The target was a bacterial DUF3135 domain-containing protein.

Target sequence: MQPHTKRQFSPDELSERARRHAMKSRENLQVASRLLELFPQILRSLKKSVSGKGARADREALIHPEYQSKVDQYIQVLGEGLEARIQFETHRMMLQAMQSQNAFHRVLQQKRFSNNPLK

Starting minibinder: FRAFIRRLGRLEPEAFALVDDIVDDPERQRALRDLIGRKVEEAIEELLRRVNEFLDIVAGGFGRDRDRDRD

This is the structural model for those sequences.
Amino acid sequence: MQPHTKRQFSPDELSERARRHAMKSRENLQVASRLLELFPQILRSLKKSVSGKGARADREALIHPEYQSKVDQYIQVLGEGLEARIQFETHRMMLQAMQSQNAFHRVLQQKRFSNNPLK
Amino acid sequence: FRAFIRRLGRLEPEAFALVDDIVDDPERQRALRDLIGRKVEEAIEELLRRVNEFLDIVAGGFGRDRDRDRD
Repeated sequence: MQPHTKRQFSPDELSERARRHAMKSRENLQVASRLLELFPQILRSLKKSVSGKGARADREALIHPEYQSKVDQYIQVLGEGLEARIQFETHRMMLQAMQSQNAFHRVLQQKRFSNNPLK
Repeated sequence: FRAFIRRLGRLEPEAFALVDDIVDDPERQRALRDLIGRKVEEAIEELLRRVNEFLDIVAGGFGRDRDRDRD
């Protein structure tokens, strides 16, 4: 694959990609926020299910596979959400740049096709 | 965790390739590269901040929230 080929992306293609990334970002960041809110509940529930008390129960709940799975899920969902946000902003900026370039080229063509001899 | 920091940092070269393919003005290319770099840095900082908030909640749950639930 040659990244330097002058491949023309349509404005519609960039817009669709940007929309998908924006939706992904919003959804993931909302899920991450809900997971964060659930961690105290998850920890309390796991502490009740272990046979220890006090600090021992706390330590055993933190190493519990279910708790560790939720920690991993939080990191994954958050990281993917931030990644999607960057992709959204990048594609949006590219769309704006393409539209600005197309408008500039149209103005130049209009000046060439003008039958205005005042040029 | 560190894997995501590296993934966020890799978005810079990928986005720069798109800038080079789409934008024909060198000055605009530089401006867009600078903006993309700032956005990647902001995202890495936000990832670190939110993970640290998570760690504070876990630590607080052991000392603060647990004791209040008893009392």

All structures and binding outcomes described here were predicted by computation, and none was measured.

## Step 1: D25I

The binder's Asp25, in the loop between its helices, only grazed the target's Gln101. With D25I, predicted binding was essentially unchanged, and the starting design remained the incumbent. Isoleucine grazed the same residue, suggesting that this position had little to grip.

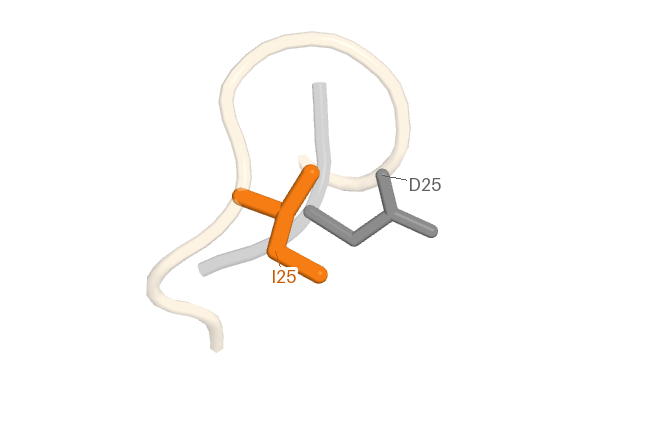
D25I in the close-up colours (old side chain gray, new orange, target blue), with no target residue near enough to draw. Only one of the repeated predictions is pictured each time, with dashes for its possible hydrogen bonds; only those that persist from model to model count as bonds in the text.

## Step 2: F54L

Phe54, on the binder's second helix, lay against the target's Leu36, Phe39, Val71 and Tyr74. The F54L variant was predicted to bind more tightly and became the incumbent. Leucine kept those partners, while the binder's Val58, Phe62 and Arg7 gained packing against target Leu43, Lys47 and Glu83, respectively. A smaller hydrophobic side chain may have let the helix settle closer.

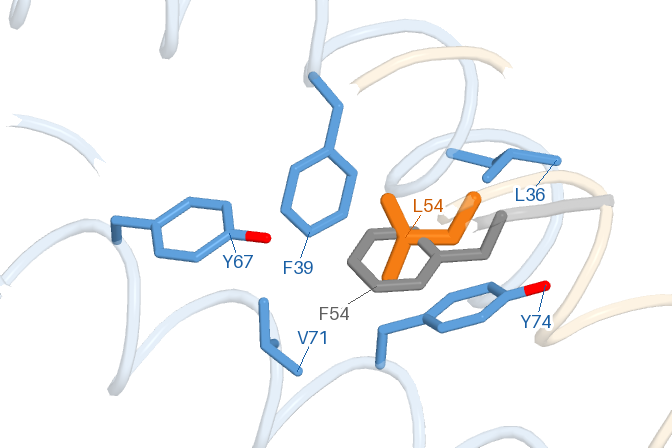
F54L amid the target's Leu36, Phe39, Tyr67, Val71 and Tyr74.

## Step 3: L11G

On the binder's first helix, Leu11 rested on the target's Glu83 and Ile86. L11G was predicted to bind far more weakly and was dropped. Glycine merely brushed target Gln87, and the salt bridge from binder Arg7 to target Glu83 disappeared. The mutation probably both emptied a packing site and loosened the helix.

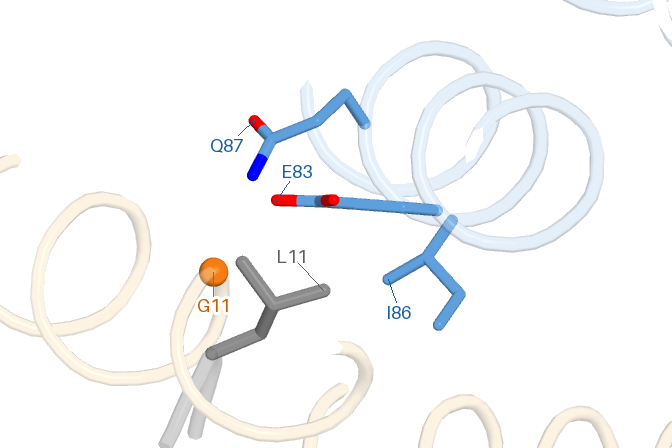
L11G near the target's Glu83, Ile86 and Gln87.

## Step 4: D21T

Asp21, late in the binder's first helix, lightly touched the target's Thr5 and Arg7. Predicted binding was weaker with D21T, so the incumbent stood. Threonine skimmed target Lys6 and Gln8 instead, and a distant backbone hydrogen bond from binder Gly61 to target Lys47 was lost. A negative charge may suit this basic stretch of the target.

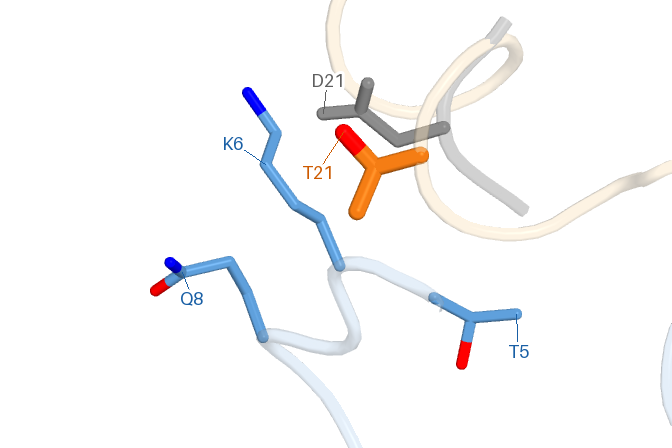
D21T beside the target's Thr5, Lys6 and Gln8.

## Step 5: L18Q

The binder's Leu18, also on the first helix, contacted the target's Phe9 and Met94. L18Q was predicted to bind about as tightly as the incumbent and was not kept. Glutamine retained only a glancing contact with Met94, but binder Leu8 and Val23 picked up target Ile86 and Ala97, respectively, perhaps offsetting the loss.

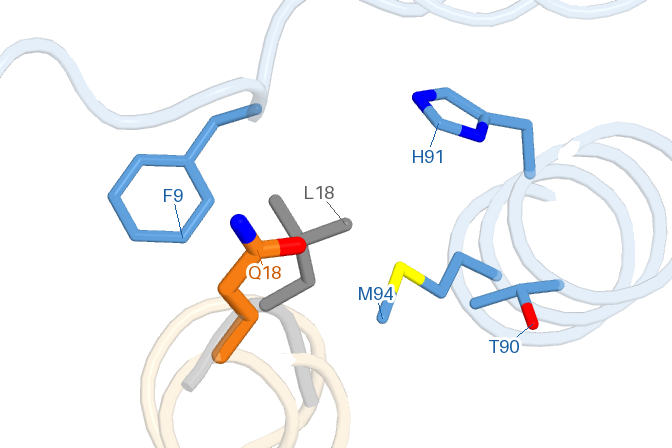
L18Q with the target's Phe9, Thr90, His91 and Met94.

## Step 6: I22V

Ile22, ending the binder's first helix, nestled among the target's Phe9, Leu14, Met94 and Met98, with backbone hydrogen bonds to target Arg7 and Gln101. The I22V design was predicted to bind more weakly and was set aside. Valine held only the methionines and lost the hydrogen bonds. One carbon shorter, it apparently could not span this hydrophobic cluster.

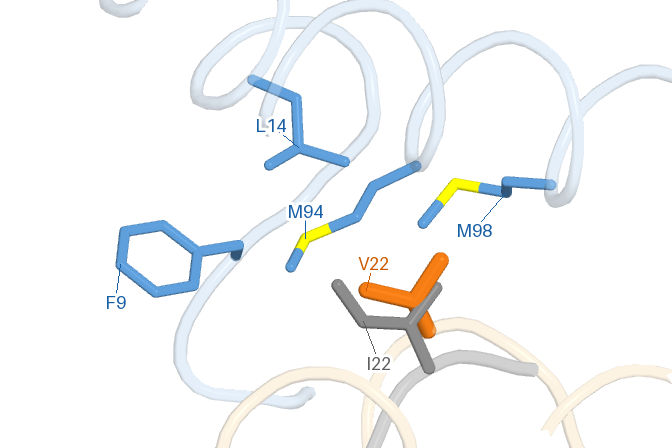
I22V among the target's Phe9, Leu14, Met94 and Met98.

## Step 7: L8N

Leu8 of the binder's first helix leaned on the target's Leu82 and Glu83. Much weaker binding was predicted for L8N, and it went no further. Asparagine hardly reached Glu83, and binder Phe4 left target Ile75, Gln76 and Glu80. Despite new contacts around the binder's loop, a short polar side chain was probably a poor cover for the target's Leu82.

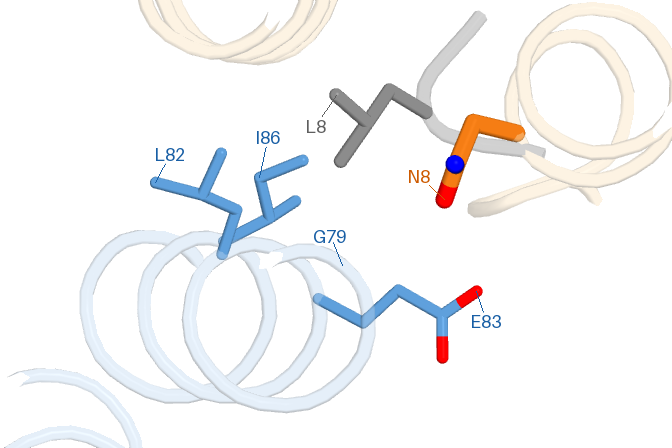
L8N facing the target's Gly79, Leu82, Glu83 and Ile86.

## Step 8: V40I

Midway along the binder's second helix, Val40 met the target's Ile86. V40I was predicted to bind more tightly, and it joined F54L in the incumbent. Isoleucine kept the same partner, probably filling the space better, and binder Leu11 gained target Gln87. Binder Phe4 lost the same contacts as in step 7, so their loss alone was unlikely to explain that result.

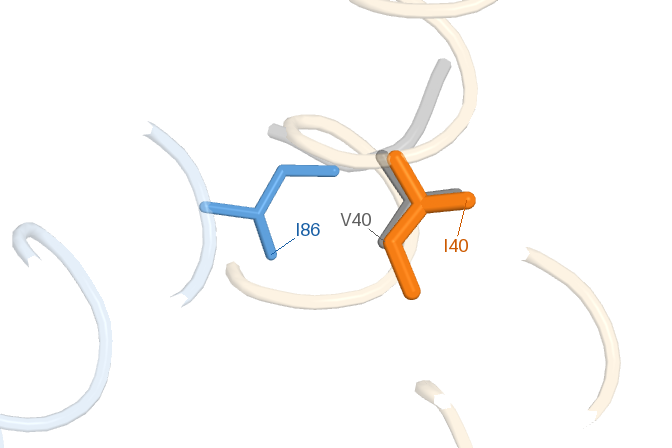
V40I against the target's Ile86.

## Step 9: A43Y

A turn further on, the binder's Ala43 also touched the target's Ile86. With A43Y the design was predicted to bind far more weakly, leaving the incumbent in place. Tyrosine actually reached more of the target, adding Arg85 and Glu89, while binder Leu18 lost target His91. The ring may have wedged apart helices that alanine allowed to lie close.

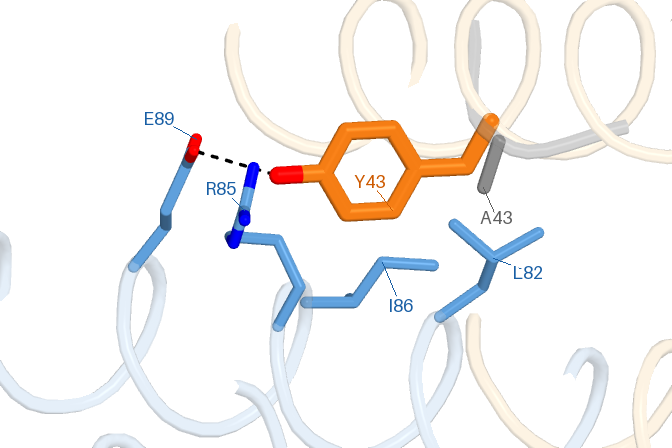
A43Y by the target's Leu82, Arg85, Ile86 and Glu89.

## Step 10: V19I

Val19, on the binder's first helix, sat against the target's Met94. V19I was predicted to bind more weakly and was discarded. Isoleucine still met Met94, but the binder's neighbouring Leu18 lost target His91. The extra carbon that seemed useful at position 40 may have crowded this site.

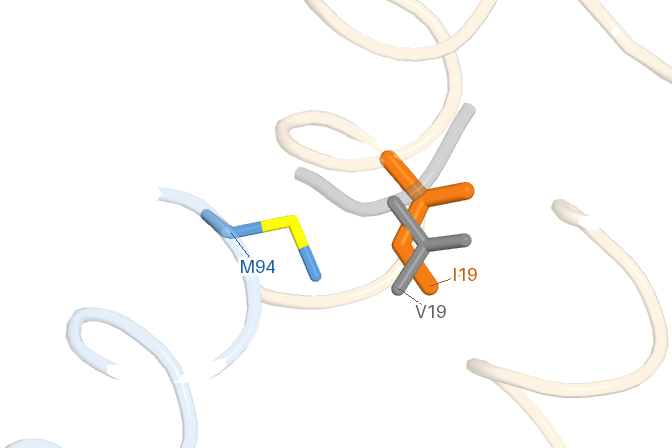
V19I next to the target's Met94.

## Step 11: L18T

By now the binder's Leu18 contacted the target's His91 as well as Phe9 and Met94. Predicted binding became much weaker with L18T, which was not retained. Threonine lost His91, and binder Asp24 no longer packed against target Gln101. Since glutamine had been tolerated, albeit in an earlier incumbent, polarity alone seemed an unlikely cause. Threonine's short, beta-branched shape may have suited the helix and the site less well.

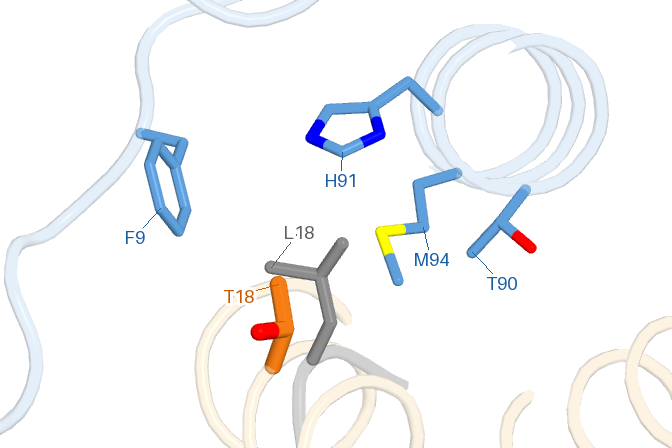
L18T with the target's Phe9, Thr90, His91 and Met94.

## Step 12: F62R

Phe62, at the far end of the binder's second helix, spanned the target's Leu43, Lys47, Asp58 and Leu62. The F62R variant was predicted to bind more weakly, and the incumbent stayed. Arginine kept only Asp58 and Leu62 and formed no salt bridge with the aspartate. The ring's broad nonpolar face probably mattered more than a complementary charge.

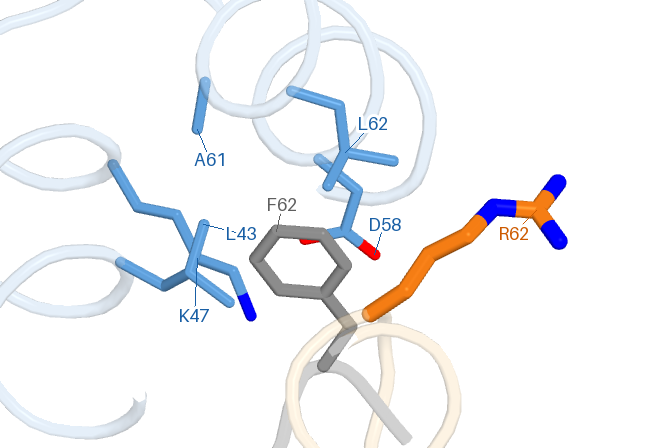
F62R near the target's Leu43, Lys47, Asp58 and Leu62.

## Step 13: V23S

In the binder's loop, Val23 lay on the target's Met94. V23S was predicted to bind far more weakly and was abandoned. Serine just brushed target Lys6 and Gln101, while binder Ile22 lost target Phe9 and Leu14 and its backbone hydrogen bond to Gln101. Valine probably braced the loop and so held its neighbour in position.

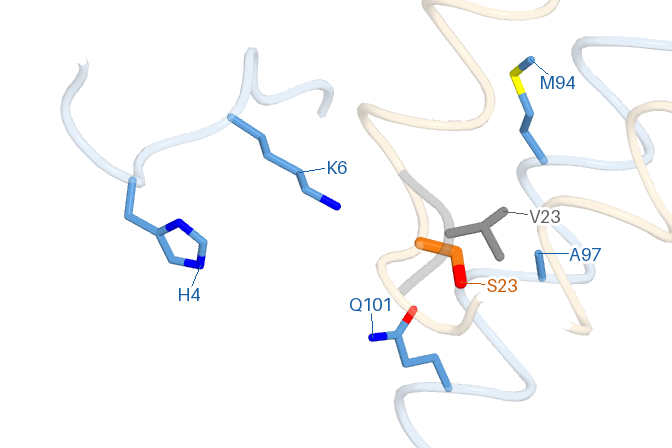
V23S amid the target's Lys6, Met94, Ala97 and Gln101.

## Step 14: F62V

The binder's Phe62 still bridged the target's Leu43, Lys47, Asp58 and Leu62. For F62V the prediction was weaker binding, so phenylalanine stayed. Like arginine, valine lost Leu43 and Lys47, and binder Glu53 also left target Leu36. Hydrophobicity alone seemed insufficient without the ring's size and shape.

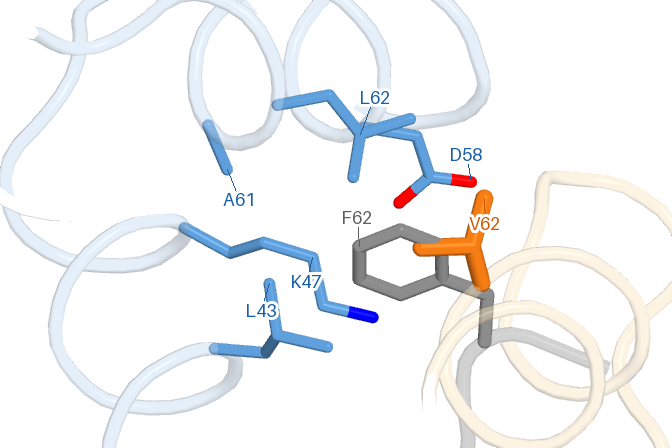
F62V near the target's Leu43, Lys47, Asp58 and Leu62.

## Step 15: A17E

Ala17, on the binder's first helix, had no consistent contact with the target. The A17E design was predicted to bind more tightly and took over as incumbent. Glutamate had no stable partner either, although binder Asp21 gained packing against target Lys6. The contacts did not really explain the gain, but longer-range attraction to the target's basic N-terminal segment was one possibility.

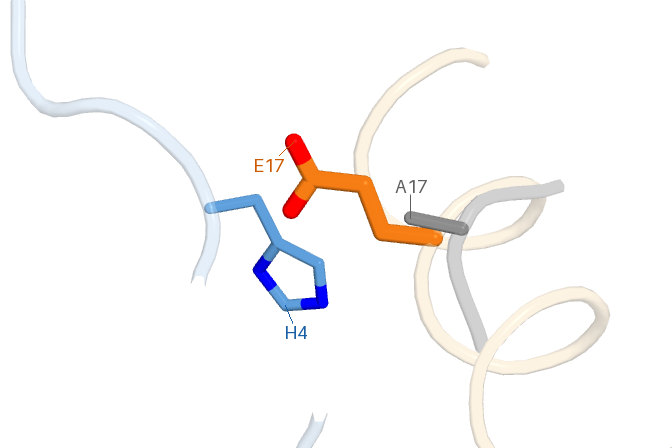
A17E near the target's His4.

## Step 16: I57V

Ile57 of the binder's second helix covered the target's Leu36 and Pro40. I57V made no appreciable difference to predicted binding and was not adopted. Valine kept both partners, suggesting that the extra carbon contributed little here.

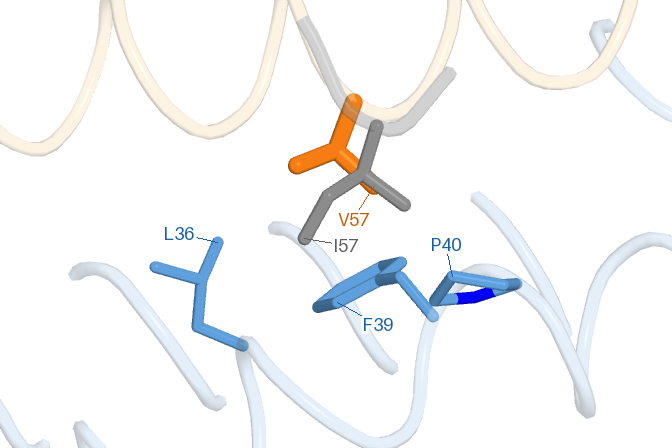
I57V beside the target's Leu36, Phe39 and Pro40.

## The final design

The best design combined F54L, V40I and A17E. It was predicted to bind far more tightly than the starting design, with a confidently modelled interface.

Final minibinder: FRAFIRRLGRLEPEAFELVDDIVDDPERQRALRDLIGRKIEEAIEELLRRVNELLDIVAGGFGRDRDRDRD

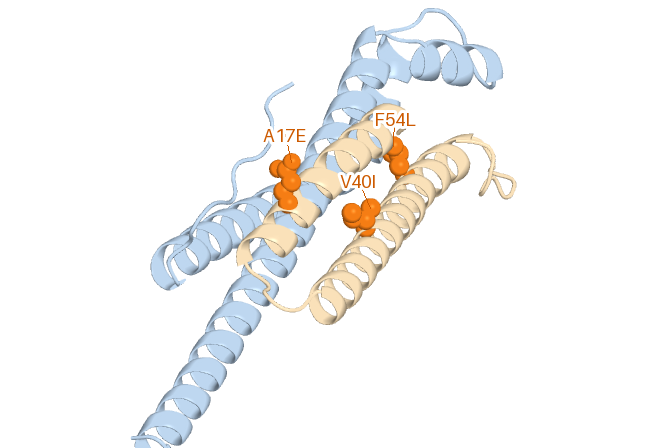
The final complex, with the target pale blue, the binder pale orange and the mutated side chains as orange spheres.

## What this target wants

The predictions favored closely fitted hydrophobic side chains at three patches. Around the target's Phe9, Leu14, Met94 and Met98, they favored the binder's Ile22, supported by Val19 and Val23. Binder position 18 accepted leucine or glutamine, but not threonine.

Along the target's Leu82 to Gln87, they favored leucines at binder positions 8 and 11, isoleucine at 40 and a small alanine at 43. Salt bridges from binder Arg7 to target Glu83 and binder Glu46 to target Arg85 flanked this patch, though neither binder residue was mutated.

At the third patch, leucine was preferred to phenylalanine at binder position 54, against the target's Leu36, Phe39, Val71 and Tyr74. Phenylalanine did best at binder position 62, over target Leu43 and Lys47, while either isoleucine or valine served at 57.

Acidic residues at binder positions 17 and 21, near the target's basic N-terminus, were also favored, though the reason was less certain. The predictions argued against shrinking the binder's side chains at 8, 11, 22, 23 or 62, and against adding bulk at 19 or 43, even when the larger residue touched more of the target.